# An antibody Fv against the PydA carrier domain

The target is the carrier domain of PydA, a hybrid polyketide synthase and nonribosomal peptide synthetase from Acremonium sp. The site combines an acidic stretch of its first helix with a small hydrophobic patch and the nearby C-terminal end of the chain.

Target sequence: TQLTEAESELAQIWKDVLPQQLQEVHLIDGASDFFQVGGNSMLLIELRRLVASRLQVDIPLLRLFESSTLGAMAAVIQDLS

Starting Fv: VH: QVQLQESGPGLVKPSETLSLTCTVSGFSISDNNWHWVRQAPGKGLEWLGVIEKSGSTYYNTPFTSRLTISVDTSKNQFSLKLSSVTAADTAVYYCARALYTYFPHWGQGTLVTVSS VL: EIVLTQSPDFQSVTPKEKVTITCRASQSIGENLHWYQQKPDQSPKLLIKHASTLESGIPSRFSGSGSGTDFTLTINSLEAEDAATYYCQQHSRYSSTFGQGTKLEIK

The predicted pose of the binder on its target:
Amino acid sequence: TQLTEAESELAQIWKDVLPQQLQEVHLIDGASDFFQVGGNSMLLIELRRLVASRLQVDIPLLRLFESSTLGAMAAVIQDLS
Amino acid sequence: QVQLQESGPGLVKPSETLSLTCTVSGFSISDNNWHWVRQAPGKGLEWLGVIEKSGSTYYNTPFTSRLTISVDTSKNQFSLKLSSVTAADTAVYYCARALYTYFPHWGQGTLVTVSS
Amino acid sequence: EIVLTQSPDFQSVTPKEKVTITCRASQSIGENLHWYQQKPDQSPKLLIKHASTLESGIPSRFSGSGSGTDFTLTINSLEAEDAATYYCQQHSRYSSTFGQGTKLEIK
């Protein structure tokens, strides 16, 4: 239930990307998987765009796809920042 | 807990090199991006530059010819050298840790006076 | 270079009043603007990140708003401890800039 700094930043982006009704069903933590909480490939593209604009990190889409839990995704993004 | 602490001489003669070190605890120096910011007495904050975890450095334009930022991973420290100083370089110097685009952690600052 | 211009430079205020400080960016920066508080002889302290997100541990009387070029920091019921200088800051890929600062004093 306790998020790291990096996970907290990314969780806000996930909430902005994911459909609102799905967010009300799921509590997001480090083990949450983007695709299991309502994400899909089109939403991952939007997530990449927000990561670039808000966090100033340009990350390949494949890297995001391969690291689809909040914790793993936050770590990869932070590593490239 | 994260702590950043600046250290170095408080008095530097004109034309010499100002040299400061920031000692970091609570984070690995090699896993973070590290910034220097200064503040002349009674004035605002002025960003100086950054050393990124990749080793890349970026400096504010007025300082590109005089500023060097470097790391010492064995001591968990990063450093600032500003060459050819004048009275205009008198300021409180802060080190800071970045998280993406903002600075959640700052050192306490150290005053450096440039005077003959 | 992106220039951040704050207004006002100085404001003398009465406790419990609402205080508004603005920051204008010379070009659009989306929501990539952050606010800091600095008390005399202290380091800057992060208050607001990404224009409107309150940093953990900061009192809820502080809030931020805006996007693009026009941003506002609001203190909804000023307390004596809020006397300080406030700075906005942005990051544009390889560099950061700060606004010139807004000093708040208590009447």

None of these antibodies has been made or assayed; their structures and binding effects are all predictions. Residues are numbered sequentially along each chain, without an antibody numbering scheme.

In the starting model, heavy-chain Y100 in CDR-H3 lies against target E9, L55, V57, I77, Q78 and S81. Target E9 also accepts hydrogen bonds from heavy-chain Y102 and light-chain H50 and forms a salt bridge with light-chain K49, while target E5 pairs with heavy-chain R97. Each mutant is built on and compared with the best design so far, called the reference, which is initially this Fv.

## The polar rim and the center of CDR-H3

Modeling suggests that, with heavy-chain N33V and Y102L, the Fv retains about the same affinity. Valine in CDR-H1 gives up the hydrogen bond to the backbone of target S81, and leucine only grazes target E9. Heavy-chain K53 also loses its bond to target S81, and light-chain H50 its packing on target E9. New contacts may compensate: heavy-chain L99 reaches target E9, and light-chain E31 forms a salt bridge with target R54. Neither mutation is kept.

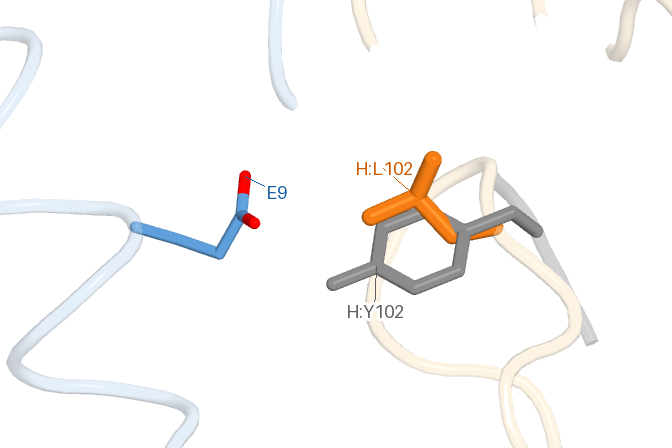
Heavy-chain Y102L beside target E9, with the old side chain in gray, the new one in orange and the target in blue. The close-ups each come from a single predicted structure, whose polar contacts are dashed; a bond that most other predictions lack is treated as absent in the text.

The mutant containing heavy-chain K53Y and Y100E is predicted to bind far more loosely. In the reference, the CDR-H2 lysine hydrogen-bonds to target S81 and the backbone of target Q78. The mutant has no reliable bound structure, so its contacts are unknown, but a carboxylate would probably be costly among target L55, V57 and I77.

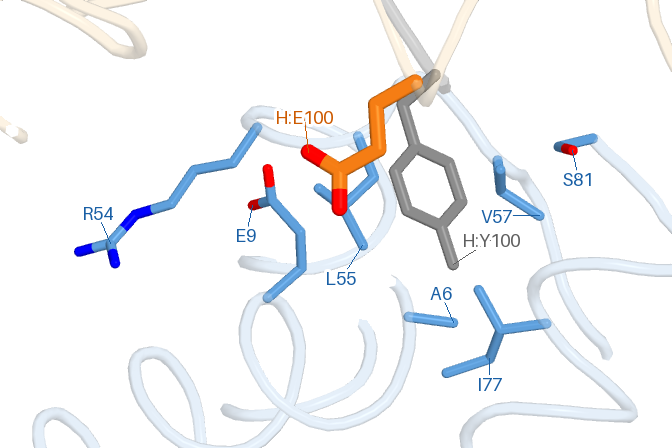
Heavy-chain Y100E overlaid on the reference pose, near target E9, L55, V57 and I77.

Taken together, heavy-chain R97E and light-chain H50K appear to disfavor binding strongly in the model. No convincing complex emerges. The first mutation puts an acid where arginine paired with target E5, plausibly turning attraction into repulsion. The second replaces a CDR-L2 ring that both bonds to and rests against target E9.

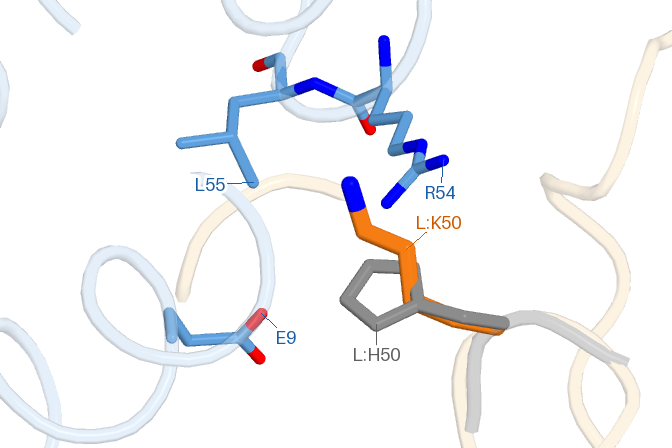
Light-chain H50K overlaid on the reference pose, with target E9, R54 and L55.

Modeling indicates that, upon heavy-chain K53H and P104N plus light-chain E31K, the Fv loses much of its affinity. Its placement becomes uncertain. Histidine may be too short to reach target Q78 and S81 as lysine did, and the new CDR-L1 lysine could repel target R54. The proline only brushed target E5, but may have helped shape CDR-H3.

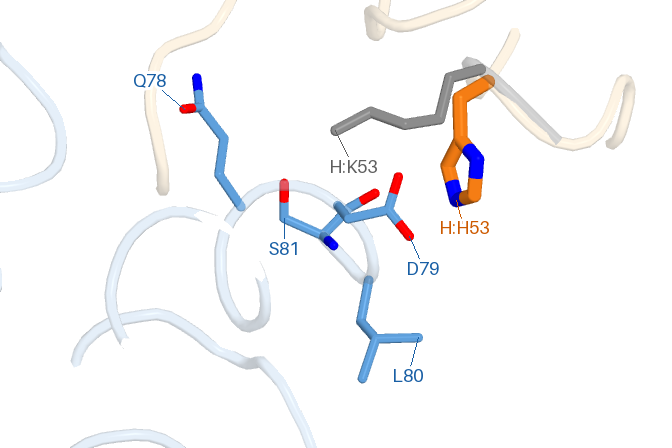
Heavy-chain K53H overlaid on the reference pose, alongside target Q78 through S81.

The sequence carrying heavy-chain Y100D and Y102F is expected to bind much more weakly. It settles into no dependable pose. Phenylalanine lacks the hydroxyl that bonded to target E9, but so did the leucine tolerated earlier. Suspicion therefore falls more on aspartate, a short, charged replacement for a broad ring on a hydrophobic patch.

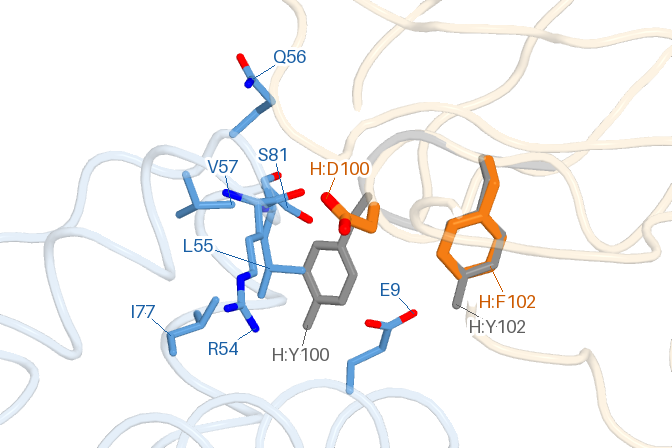
Heavy-chain Y100D and Y102F overlaid on the reference pose, near target E9, L55, V57 and I77.

As a pair, heavy-chain Y100S and light-chain H50K are computed to disfavor binding heavily. The binding geometry is again unresolved. Serine is uncharged but could cover little of the surface that tyrosine occupied. Light-chain H50K also featured in an earlier large loss, so either mutation, or both, may be responsible.

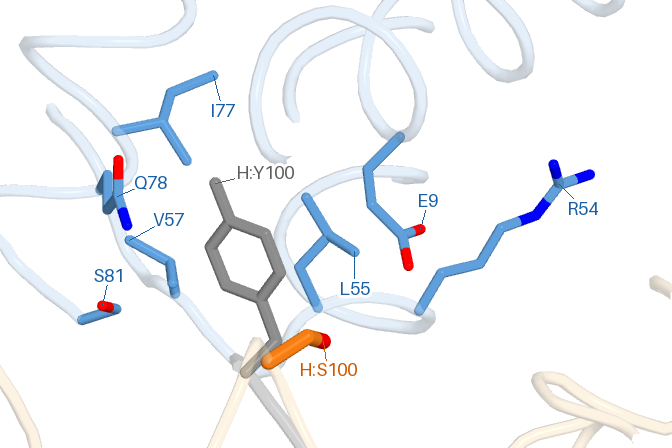
Heavy-chain Y100S overlaid on the reference pose, facing target L55, V57, I77 and Q78.

With heavy-chain Y100L and light-chain H91M, modeling suggests a large loss of affinity. The Fv cannot be placed with confidence. Since the CDR-L3 histidine had only a glancing contact with target Q56, one reading is that the patch needs a flat ring as well as hydrophobicity. A structural role for that histidine remains possible.

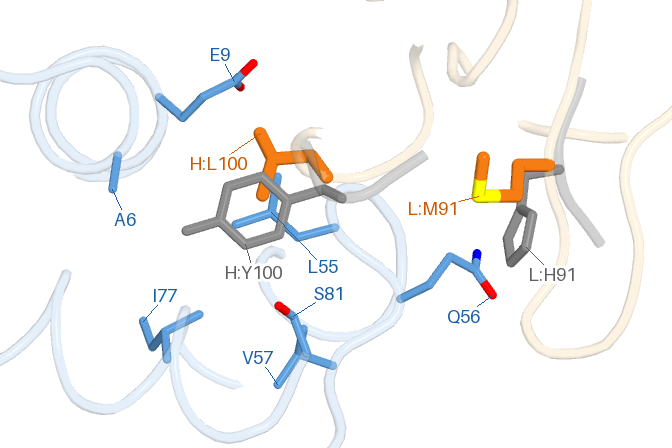
Heavy-chain Y100L and light-chain H91M overlaid on the reference pose, with target L55, Q56, V57 and I77.

## Around the target's glutamates and hydrophobic patch

The mutant containing light-chain E31Y and K49H is predicted to bind far less tightly. No trustworthy pose is found. The glutamate made little contact with target R54, whereas the framework lysine formed a salt bridge with target E9. Histidine, shorter and mostly neutral, is unlikely to preserve that pairing.

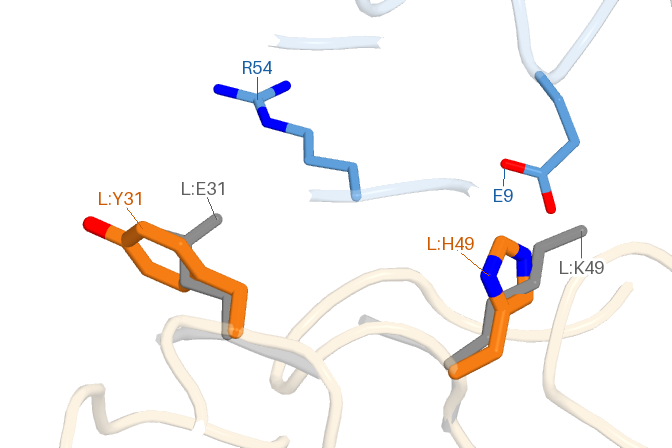
Light-chain E31Y and K49H overlaid on the reference pose, near target E9 and R54.

In combination, heavy-chain R97I and Y100T appear to weaken predicted binding severely. The model offers no clear complex, but the chemistry suggests two costs. Isoleucine cannot pair with the charge of target E5, and threonine is too small to span the hydrophobic patch.

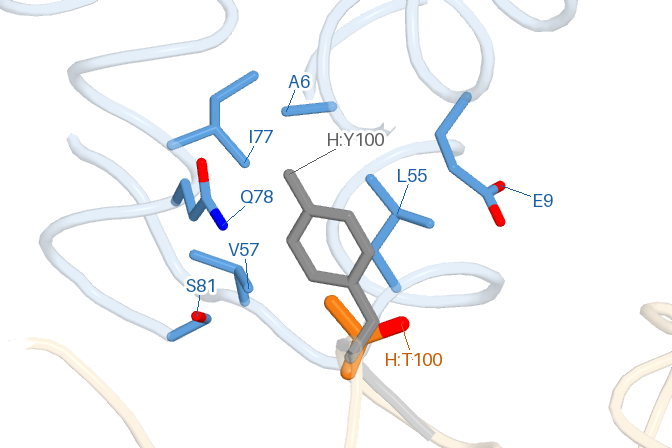
Heavy-chain Y100T overlaid on the reference pose, among target E9, L55, V57 and I77.

Modeling suggests that, upon heavy-chain Y100R and T101F with light-chain H50G, affinity falls sharply. The new contacts cannot be assigned reliably. Arginine brings charge to the patch, phenylalanine adds bulk where threonine lay against target Q56, and glycine removes a partner of target E9. Any of these could contribute.

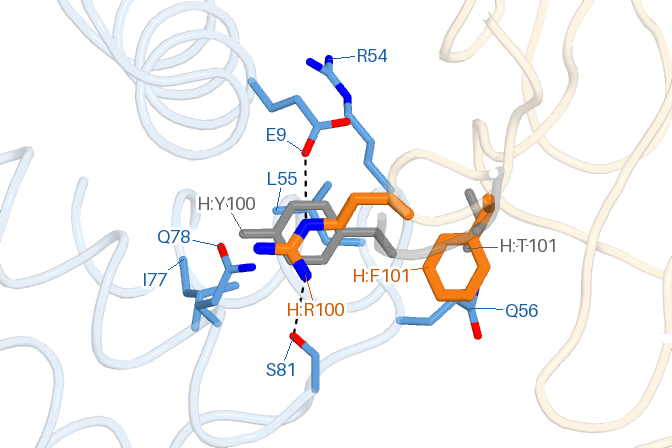
Heavy-chain Y100R and T101F, with target E9, L55, Q56 and I77.

The sequence containing heavy-chain Y100F and light-chain Y94N is predicted to bind more tightly. Phenylalanine keeps all of tyrosine's packing partners and adds target A6. The hydroxyl had no evident hydrogen bond to the target, so removing it may make the ring easier to bury. Light-chain position 94 has no lasting target contact before or after, though an indirect contribution cannot be excluded. Both mutations enter the reference.

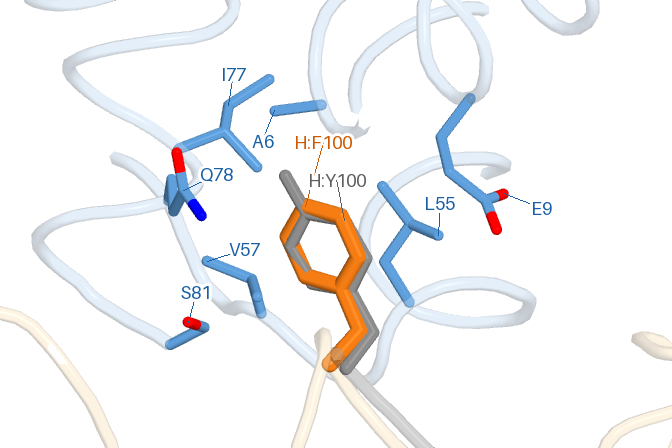
Heavy-chain Y100F among target A6, E9, L55, V57, I77, Q78 and S81.

## CDR-L2 and the flanks of CDR-H3

Taken together, light-chain T53Y and H91D appear to favor binding in the model. Threonine made no persistent contact, whereas tyrosine reaches from CDR-L2 to lie against target Q12 and R54 and hydrogen-bond to target D16. A ring with a polar tip seems well suited to those long side chains and the carboxylate beside them. Light-chain H50 also gains packing against target R54, while position 91 on that chain loses its slight touch on target Q56. This mutant becomes the reference.

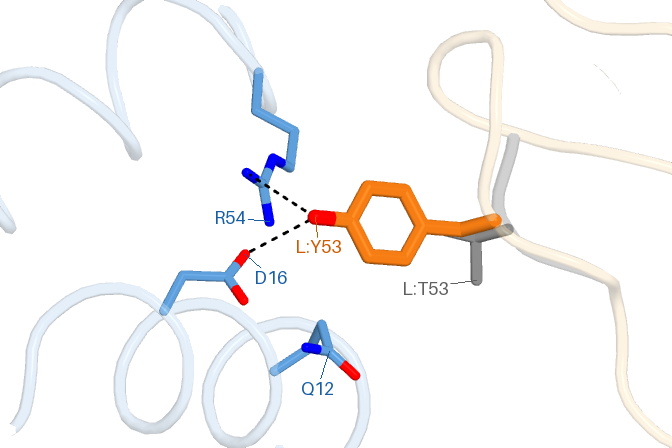
Light-chain T53Y with target Q12, D16 and R54.

Modeling indicates that, with heavy-chain A98S and L99F plus light-chain Y53T, the Fv loses a great deal of affinity. Heavy-chain F99 covers target E5, A6 and E9 where leucine covered only E5, although heavy-chain F100 lets go of target A6. The serine, like the alanine before it, makes no steady contact. The likeliest cost is the return to threonine, which abandons target D16 and R54 and scarcely reaches Q12.

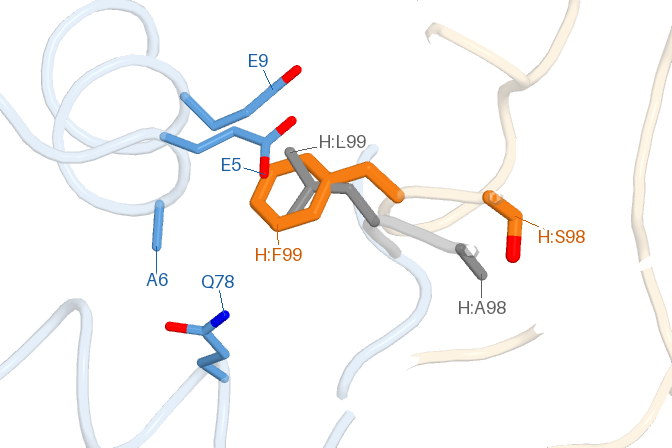
Heavy-chain L99F and A98S near target E5, A6, E9 and Q78.

The mutant carrying heavy-chain F27I and Y102F with light-chain Y53R is predicted to bind more loosely. Arginine stays against target Q12 and forms a salt bridge with target E9, but gives up target D16 and R54. Heavy-chain F102 still touches target E9 without the hydrogen bond, and light-chain K49 replaces H50 in packing on that glutamate. Isoleucine loses a marginal CDR-H1 contact with target E5. The added charge pair apparently does not cover these losses.

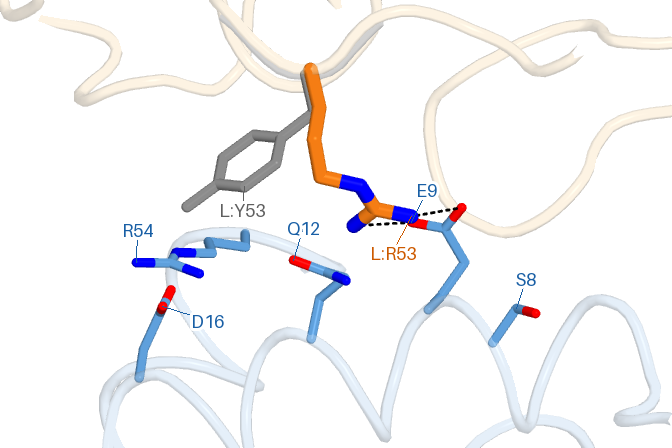
Light-chain Y53R with target S8, E9, Q12, D16 and R54.

As a set, heavy-chain L99F, Y102K and P104N are computed to disfavor binding. The contacts do not readily explain this: phenylalanine meets target E5, A6 and Q78, lysine forms a salt bridge with target E9, and asparagine hydrogen-bonds to target E5. Possible costs are the packing that target E9 loses from both heavy-chain Y102 and light-chain H50, and a more flexible loop without proline.

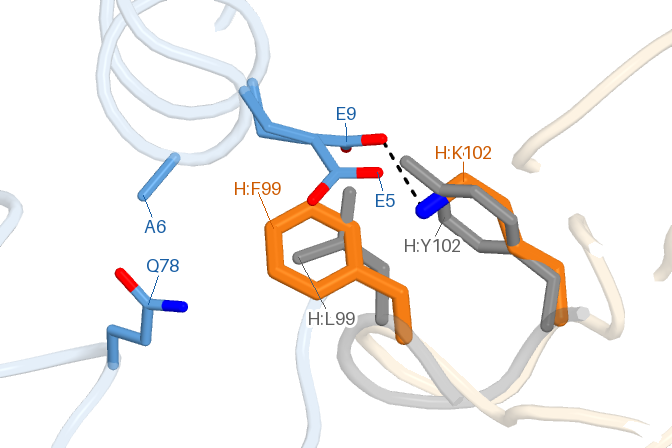
Heavy-chain L99F and Y102K beside target E5, A6, E9 and Q78.

Upon heavy-chain L99F and light-chain Y53T, modeling suggests a steep drop in affinity. The new ring again spreads over target E5, A6 and E9 as heavy-chain F100 leaves A6, and threonine holds none of tyrosine's contacts with target Q12, D16 and R54. Heavy-chain A98 is untouched here, so A98S is not needed for the large loss seen with this pair earlier.

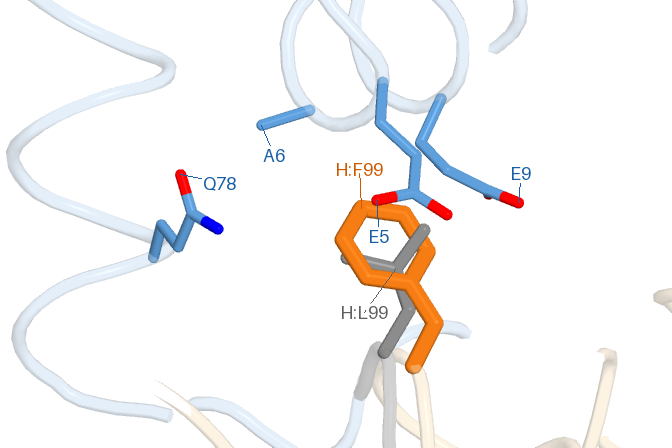
Heavy-chain L99F with target E5, A6, E9 and Q78.

The sequence containing heavy-chain Y102P and light-chain Y53K is expected to bind far more weakly. Lysine pairs with target D16 but sits close to the like charge of target R54. Proline loses hold of target E9, as does light-chain H50, and heavy-chain T101 comes away from target Q56, suggesting a shifted interface. New contacts from heavy-chain K53 and L99 and light-chain R93, to target S81, A6 and Q56 respectively, apparently cannot compensate.

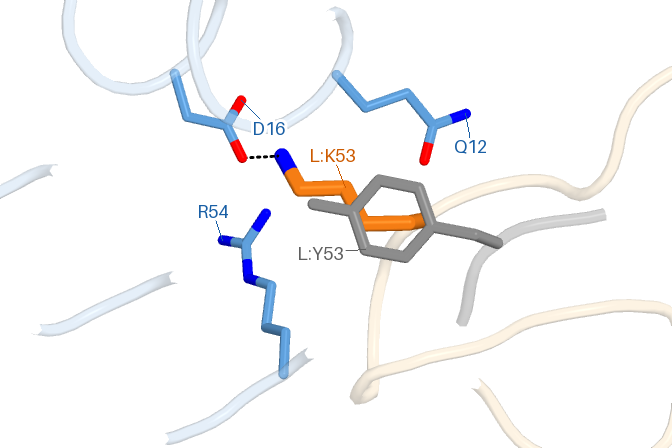
Light-chain Y53K near target Q12, D16 and R54.

Taken together, heavy-chain A98L and L99F with light-chain D91H appear to favor binding in the model. Phenylalanine extends the packing from target E5 to A6 and E9, and the restored histidine makes a backbone hydrogen bond with target Q56. Heavy-chain L98 has no steady target contact, so any effect is probably indirect. Heavy-chain F100 gives up target A6, and light-chain E31 loses a salt bridge that it makes with target R54 in the reference. All three mutations are kept, though their shares cannot be separated. Unlike the earlier L99F mutants, this one retains both light-chain Y53 and heavy-chain Y102, which may help explain the difference.

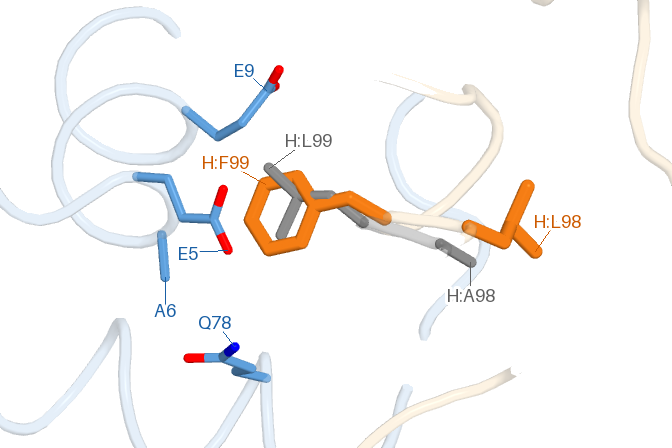
Heavy-chain L99F and A98L beside target E5, A6, E9 and Q78.

## The interface as a whole

That mutant is the best design overall, with a confidently modeled interface and far better predicted binding than the starting Fv. It carries heavy-chain A98L, L99F and Y100F and light-chain T53Y and Y94N, with light-chain position 91 back at histidine.

Final Fv: VH: QVQLQESGPGLVKPSETLSLTCTVSGFSISDNNWHWVRQAPGKGLEWLGVIEKSGSTYYNTPFTSRLTISVDTSKNQFSLKLSSVTAADTAVYYCARLFFTYFPHWGQGTLVTVSS VL: EIVLTQSPDFQSVTPKEKVTITCRASQSIGENLHWYQQKPDQSPKLLIKHASYLESGIPSRFSGSGSGTDFTLTINSLEAEDAATYYCQQHSRNSSTFGQGTKLEIK

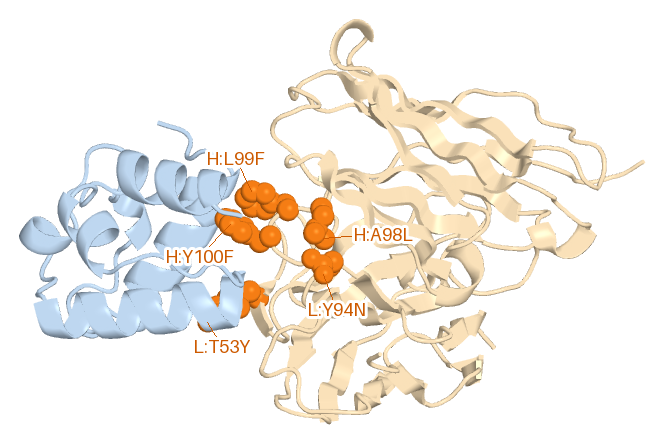
The whole final complex, with the target in pale blue, the Fv in pale orange and the side chains that differ from the start as orange spheres.

The predictions favor an aromatic center surrounded by polar partners for the target's acids, although every mutant combines changes and individual preferences remain inferences. At heavy-chain 100, they favor phenylalanine against target L55, V57 and I77. At light-chain 53, they favor tyrosine, which can lie along target Q12 and R54 while bonding to D16. Phenylalanine at heavy-chain 99 covers more of the target's first helix, but accompanies a gain only where light-chain Y53 and heavy-chain Y102 remain.

Around these rings, the favored designs keep heavy-chain R97 for target E5, and light-chain K49 and H50 with heavy-chain Y102 for target E9. They also keep heavy-chain K53 at the target's C-terminal backbone and heavy-chain T101 against target Q56. Heavy-chain 102 has some latitude, since leucine is tolerated alongside heavy-chain N33V, but proline there looks unfavorable. The predictions argue against charged, small or aliphatic residues at heavy-chain 100, threonine or a positive charge at light-chain 53, and removal of the basic residues paired with target E5 and E9. They give no encouragement to trading a well-seated ring for an extra salt bridge.